# Fitting a minibinder to a bacterial peroxiredoxin

The surface in question is a patchwork of loops, short stretches of helix and a little strand, with charged side chains scattered among nonpolar ones. It belongs to a bacterial thioredoxin-dependent peroxiredoxin, an enzyme that reduces peroxides. The binder is a miniprotein of 83 residues in three helices.

Target sequence: MAAKIELGKKVPNFKIPSSSGETLSLSSLKGKKVVLYFYPKDSTPGCTIEGIEFNDLLAQFKKQNAVVFGVSRDSLKSHDKFICKYDFKFELLSDEDEELCQLFDVIKEKNMYGKKVMGIERSTFVIDEDQKLVGEFRKIKAQGHAAEMLKFIKDL

Starting binder: SNQDVMAQMEATFRALLEALQTFDRMKREIEQAANYDEALHDRVEAAELAAMEGLIERMLQLRRIVRDDPEAEKLFQDFYYSV

Predicted structure:
Amino acid sequence: MAAKIELGKKVPNFKIPSSSGETLSLSSLKGKKVVLYFYPKDSTPGCTIEGIEFNDLLAQFKKQNAVVFGVSRDSLKSHDKFICKYDFKFELLSDEDEELCQLFDVIKEKNMYGKKVMGIERSTFVIDEDQKLVGEFRKIKAQGHAAEMLKFIKDL
Amino acid sequence: SNQDVMAQMEATFRALLEALQTFDRMKREIEQAANYDEALHDRVEAAELAAMEGLIERMLQLRRIVRDDPEAEKLFQDFYYSV
Repeated sequence: MAAKIELGKKVPNFKIPSSSGETLSLSSLKGKKVVLYFYPKDSTPGCTIEGIEFNDLLAQFKKQNAVVFGVSRDSLKSHDKFICKYDFKFELLSDEDEELCQLFDVIKEKNMYGKKVMGIERSTFVIDEDQKLVGEFRKIKAQGHAAEMLKFIKDL
Repeated sequence: SNQDVMAQMEATFRALLEALQTFDRMKREIEQAANYDEALHDRVEAAELAAMEGLIERMLQLRRIVRDDPEAEKLFQDFYYSV
């Protein structure tokens, strides 16, 4: 399915189960910047580093009127374990049906050391207070990424 | 030798990828069953987490053996952050 997002355009509304125990709606976040980062799988090394780095900078994101969400295809129970182990203070979204992954077009074929796998390509999207897509970052490296996103947010 | 340790890193990483695919297949089968068995799904997720943590710990052990070798460190970084 082709991506339905475009830089500078309004992001279509979505609803998705959140680690908060509620269903998150993009429309409920109007008035806040949203950092939506897609990662392959809970509790793996890259995803752990990425989550820790966003967590360490979370107060600074809040000062910029930004909220941070991580998205993967893992269950809410998996998210709860991941959050509990590292004391993440932000929410993780459970996209088991790949609805959000398809909307943002982040499922890609990857060659991982001679093996072809389909999975989430590590990507981050920044949505402004009016729910317009203002940042699209694909094929990112986990280490250092949260700081790059904070800098991007500050420069908006 | 450092080459032997680097080969063990590659083998460990391949085992991690195979384990992730196996557990994904198992969870999909449970999700597709006529009656969703939540307890079985929970047990599969717990087994998956334990396997991932064990393989990651093995990677960290191998890294410590060759921590002074820049080639081995580059290989470790390439594997460790690819997942």

The structures and binding effects described here all come from computation, and none has been measured. Each trial makes one or more substitutions in the template, meaning the best design so far, and is judged against it. Substitutions are always in the binder.

## Helices 1, 2 and 3 against the target's loops

Trial 1 makes Met52→Trp + Tyr80→Trp, in helices 2 and 3. The starting design has no reliable placement on the target, so neither old residue has assignable contacts. The variant is inferior by the score and is dropped. Its placement is also uncertain, leaving no structural explanation.

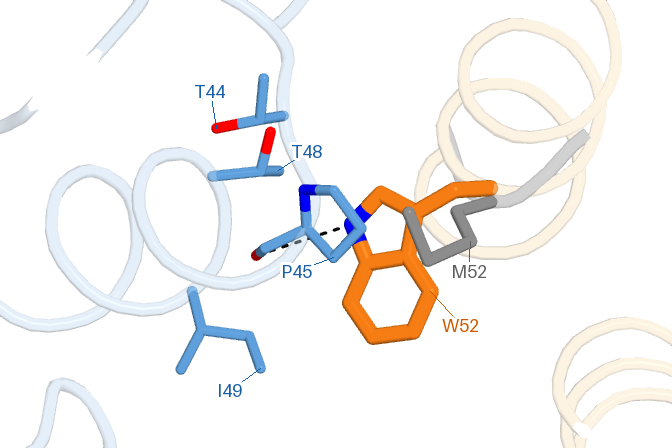
Met52→Trp near target Thr44, Pro45, Thr48 and Ile49, with the old binder laid onto the new pose, the old side chain gray, the new one orange and target residues blue. The close-ups each come from a single predicted structure, whose polar contacts are dashed; some don't hold up in repeat predictions, and the text doesn't count them.

Trial 2 reverses a charge in helix 1 with Arg14→Glu, again with no dependable view of the old contacts. The modelled interface improves, and this becomes the template. The binder now settles into a defined position, although Glu14 makes no lasting contact with the target, so the benefit may be indirect.

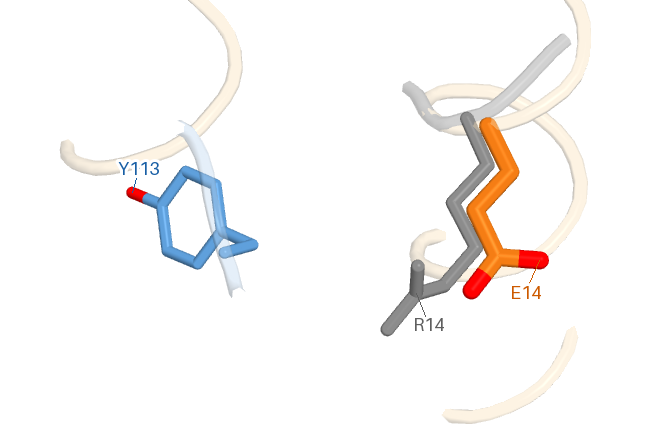
Arg14→Glu, shown with target Tyr113.

Trial 3, Tyr81→Thr, replaces a helix 3 ring that rests against target Ile49 and Gln143. The result is expected to be a much weaker binder and is discarded. It can no longer be placed with confidence, which suggests that the ring anchors helix 3 across a gap too wide for threonine.

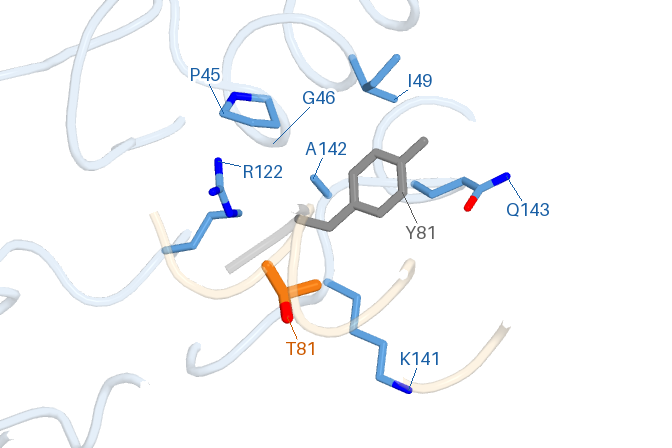
Tyr81→Thr among target residues including Pro45, Ile49, Arg122 and Gln143.

Trial 4 makes Asp78→Val, where the aspartate only grazes target Tyr113. The modelled interface deteriorates, so Asp78 stays. The binder's position again becomes uncertain, an effect that so faint a contact does not readily explain.

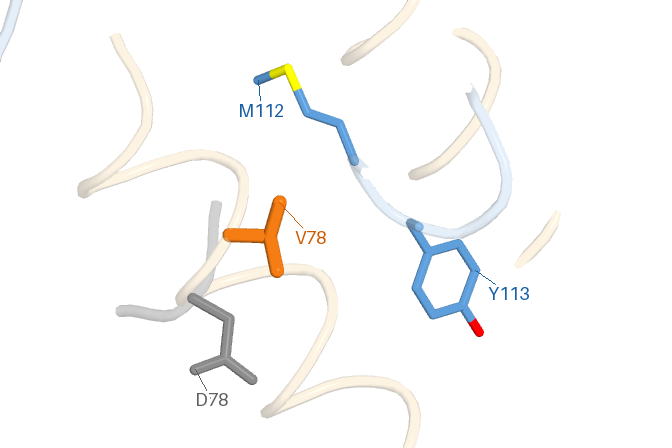
Asp78→Val, shown with target Met112 and Tyr113.

## The acidic edge at Glu96

In trial 5, Glu31→Arg changes a helix 1 residue lying close to the similarly charged target Glu96. This design is superior by the score and takes over as the template. Arg31 lies against Glu96 and forms salt bridges with it and target Asp97, while binder Leu17 gains contact with target Lys115. Turning repulsion into attraction is the likely benefit.

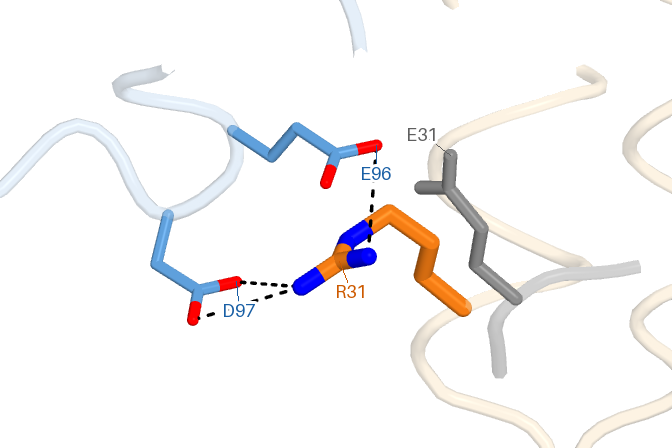
Glu31→Arg beside target Glu96 and Asp97.

## Around the Tyr113 loop

Trial 6 tries Asp78→Tyr. In the current template, the aspartate touches target Tyr113 and hydrogen-bonds to it through the binder's backbone. Predicted binding is essentially unchanged, and the template stands. Tyr78 keeps the packing and bonds to the backbone of Tyr113, which binder Glu10 now also touches. The two arrangements appear to be an even trade.

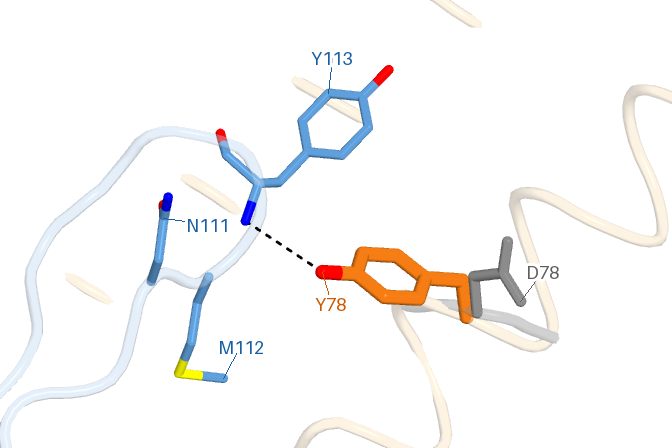
Asp78→Tyr with target Asn111, Met112 and Tyr113.

Trial 7 combines Phe13→His + Glu14→Arg. Phe13 leans on target Tyr113, while Glu14 has no consistent partner. The pair is expected to give a stronger binder, and both substitutions are carried forward.

His13 preserves the ring contact and adds a hydrogen bond to Tyr113. Binder Arg14, Glu10 and Leu17 also gather against that tyrosine, and Gln21 reaches target Met112. In exchange, Leu17 leaves target Lys115, and Tyr113 loses its bond with binder Asp78 and its contact with Phe79. The histidine's hydrogen bond is a plausible cause, especially as arginine fared worse than glutamate in trial 2, but neither substitution is isolated here.

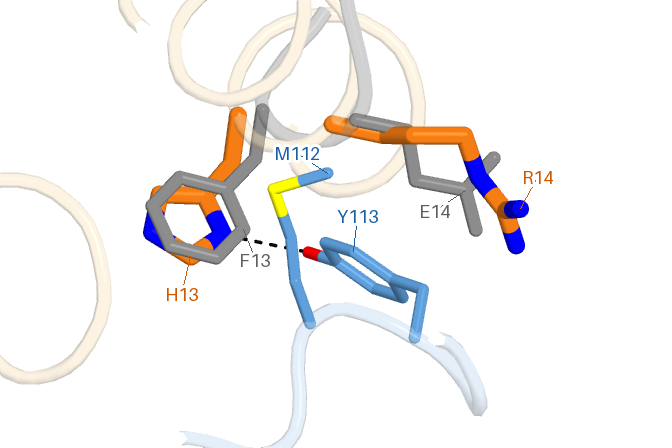
Phe13→His + Glu14→Arg beside target Met112 and Tyr113.

Trial 8, Glu10→Val, alters a residue that contacts target Tyr113 and hydrogen-bonds to it through the binder's backbone. By the score the variant is inferior, and it is set aside. Val10 still touches the tyrosine, but the bond is gone. Farther off, binder Tyr80 gains a backbone bond with target Gly46, while Tyr81 loses target Gln143. Valine is a poor helix former and may disturb the local backbone.

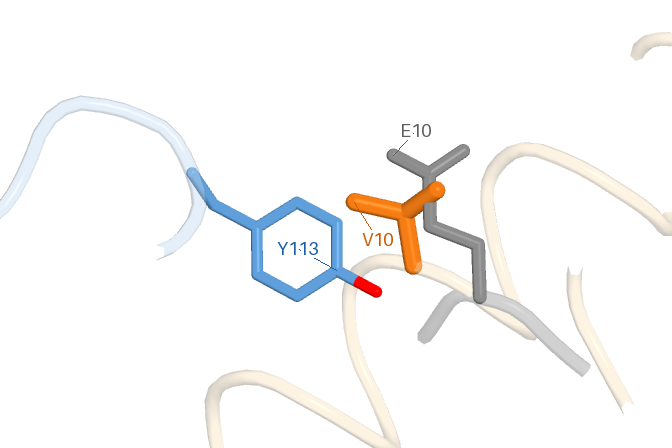
Glu10→Val next to target Tyr113.

Trial 9 makes Leu17→Phe + Glu18→Leu. Leu17 sits against target Met112 and Tyr113, and Glu18 just brushes Met112. The modelled interface deteriorates, and neither change is kept. Phe17 retains Met112 but trades Tyr113 for target Val117, Leu18 meets target Lys115, and binder Gln21 loses Met112. The new side chains may shift helix 1 along the loop, though their effects cannot be separated.

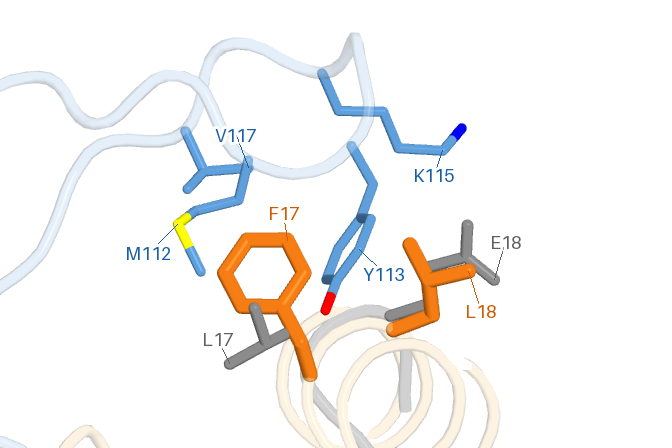
Leu17→Phe + Glu18→Leu with target Met112, Tyr113, Lys115 and Val117.

Trial 10 is His13→Ile, at the residue that both touches and hydrogen-bonds to target Tyr113. The design is far inferior by the score, so histidine remains. Ile13 makes contact but has no polar group for the bond. Binder Glu10 and Arg14 also lose Tyr113, and Gln21 loses target Met112. A flat, polar ring here seems to organize the neighboring contacts as well as its own.

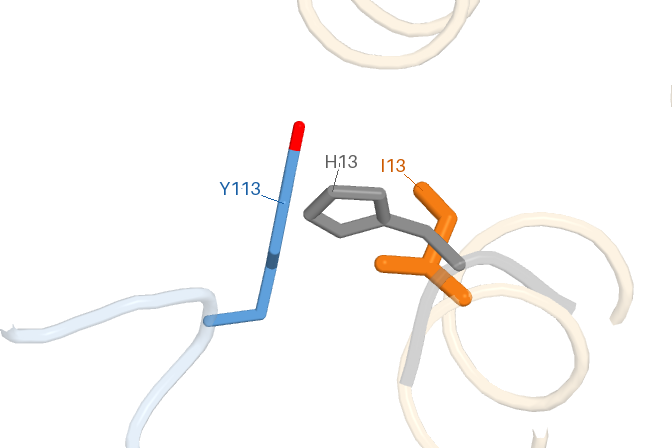
His13→Ile next to target Tyr113.

## The stretch from Lys41 to Cys47

Trial 11 pairs Asp37→Asn + Val83→Ile. Asp37, in a loop, has no regular target contact. The terminal Val83 touches target Pro45, and its backbone bonds to Thr44 and Gly46. The score is about level, and the template is retained. Asn37 stays unengaged, while Ile83 rests on Thr44 and makes backbone bonds with target Gly46 and Cys47. A grip made largely through the backbone may accept either side chain.

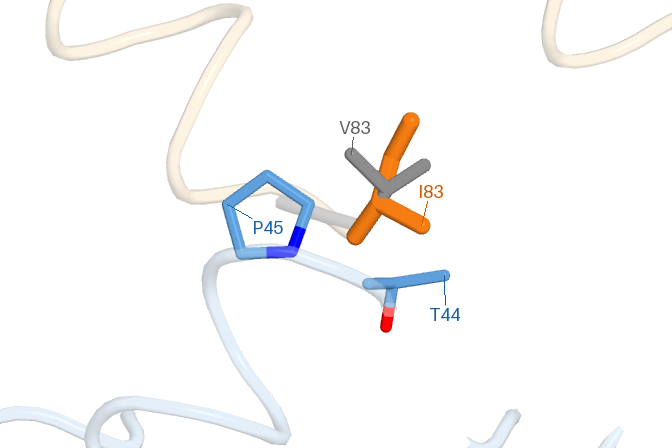
Val83→Ile beside target Thr44 and Pro45.

Trial 12 introduces Leu55→Phe in helix 2, where the leucine has no persistent contact with the target. The modelled interface improves, and Phe55 joins the template. Its ring lies against target Pro45, and binder Met52 gains contact with target Ser43 and Thr44. Aromatic rings pack well on proline, which probably outweighs a new close approach between binder Glu48 and the likewise acidic target Asp74.

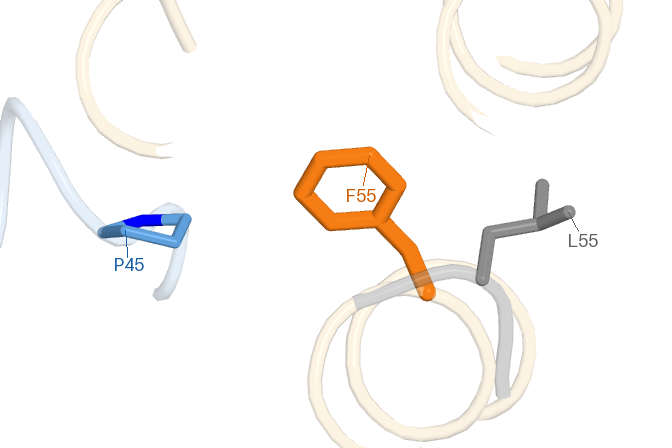
Leu55→Phe, shown with target Pro45.

In trial 13, Met52→Ile shortens a side chain that spans target Lys41, Ser43 and Thr44. Expected to be a stronger binder, this variant becomes the template. Ile52 keeps only Ser43 and Thr44, and binder Val83 loses its backbone bond to Thr44, so the contacts do not explain the gain. Perhaps a compact, less flexible side chain fits this spot better.

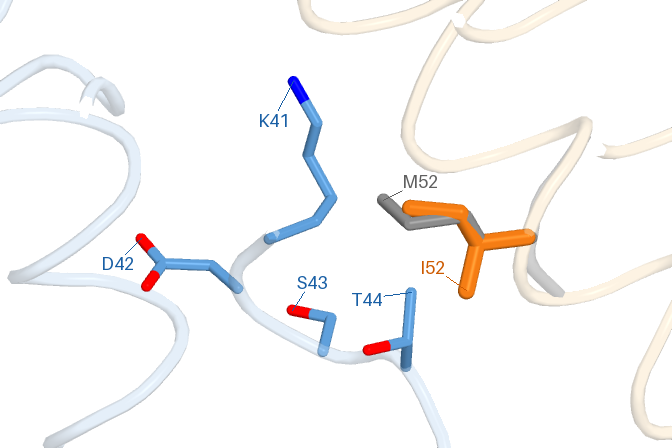
Met52→Ile with target Lys41, Asp42, Ser43 and Thr44.

## Across the site: Tyr113, Pro45 and Lys77

Trial 14 makes Arg14→Met + Tyr80→Arg, replacing residues that touch target Tyr113 and Pro45, respectively. The modelled interface deteriorates sharply, and the pair is rejected. Met14 contacts Tyr113 and target Lys115, while Arg80 leaves Pro45 and forms a backbone bond with target Gly46.

Elsewhere, binder Glu18 gains a salt bridge to Lys115 and Phe79 meets Tyr113, but Leu17 loses Tyr113 and Gln21 loses target Met112 and Val117. The lost packing probably outweighs the additions, although either substitution could be responsible.

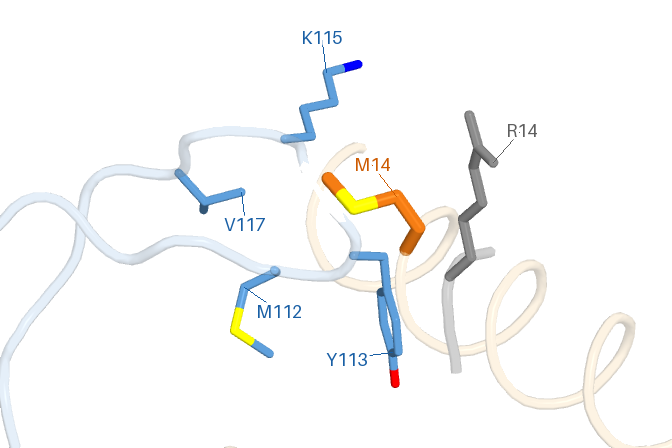
Arg14→Met with target Met112, Tyr113, Lys115 and Val117.

Trial 15 combines Glu38→Tyr + Tyr80→Arg. Glu38 forms a salt bridge with target Lys77, and Tyr80 rests on target Pro45. A weaker binder is predicted, so the template holds. Tyr38 finds no stable partner, whereas Arg80 this time stays on Pro45. The broken salt bridge is a likely cost, but Arg80, shared with the previous variant, may contribute.

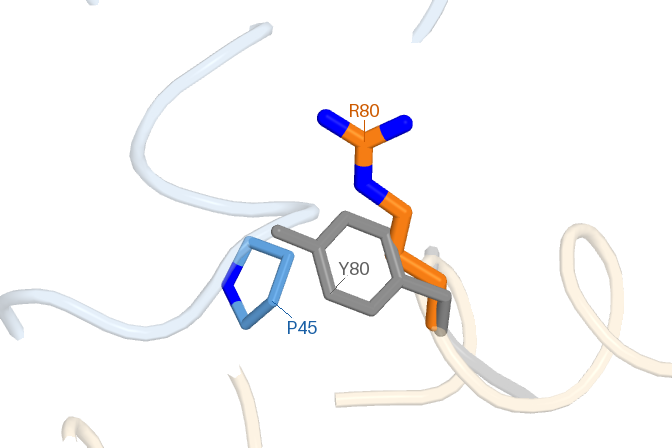
Tyr80→Arg beside target Pro45.

Trial 16 makes Arg14→Ile alone, where the arginine lies against target Tyr113. The variant is neither clearly superior nor inferior by the score, and Arg14 stays. Ile14 keeps that contact, and binder Val83 regains its backbone bond to target Thr44. Position 14 apparently does not need a positive charge.

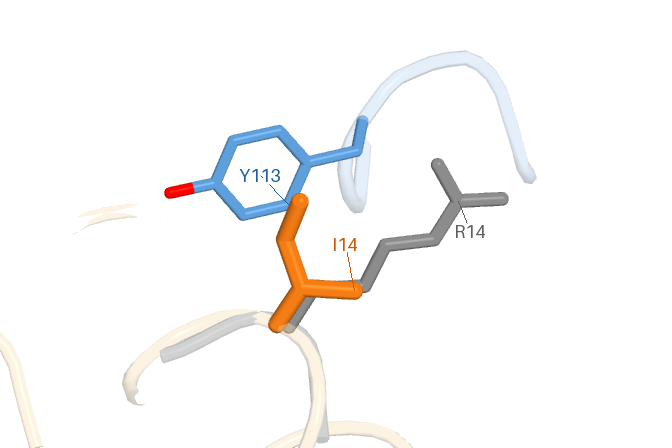
Arg14→Ile next to target Tyr113.

## The whole interface

The best design overall comes from trial 13. It is far superior to the start by the score, and its interface is predicted with confidence. It carries Phe13→His + Glu31→Arg + Met52→Ile + Leu55→Phe, with position 14 back at its original arginine.

Final binder: SNQDVMAQMEATHRALLEALQTFDRMKREIRQAANYDEALHDRVEAAELAAIEGFIERMLQLRRIVRDDPEAEKLFQDFYYSV

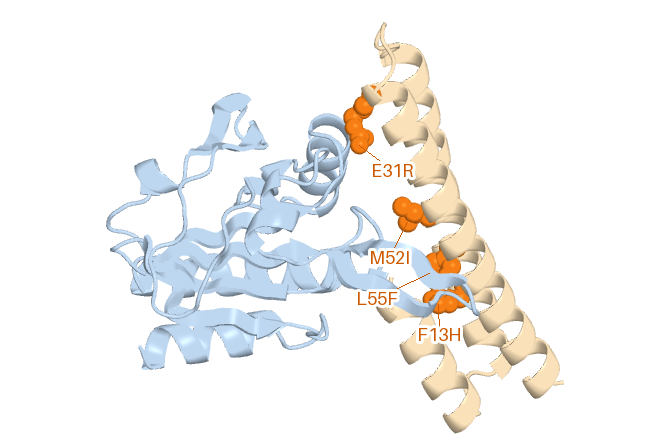
The final complex, with the target pale blue, the binder pale orange and side chains that differ from the start as orange spheres.

The predictions favor a binder that packs around target Tyr113 and Pro45. At Tyr113, they prefer a hydrogen-bonding ring at binder position 13, supported by Glu10 and Leu17, with either arginine or isoleucine at 14. Around Pro45, they favor aromatic side chains at binder positions 55 and 81, and probably tyrosine at 80, although that position is never varied alone. A compact hydrophobic residue at 52 suits target Ser43 and Thr44, while the backbone of binder residue 83 bonds to target Gly46.

At the charged margins, the favored pattern is complementary: a positive residue at binder position 31 for target Glu96, and probably an acid at 38 for target Lys77. Binder Asp24 and Glu48 similarly pair with target Lys41, though no trial tests them. The clearest changes to avoid are replacing the rings at 13 and 81 with small or branched side chains. The predictions also disfavor valine at 10 or 78, and an acid at 31 facing the target's acidic edge.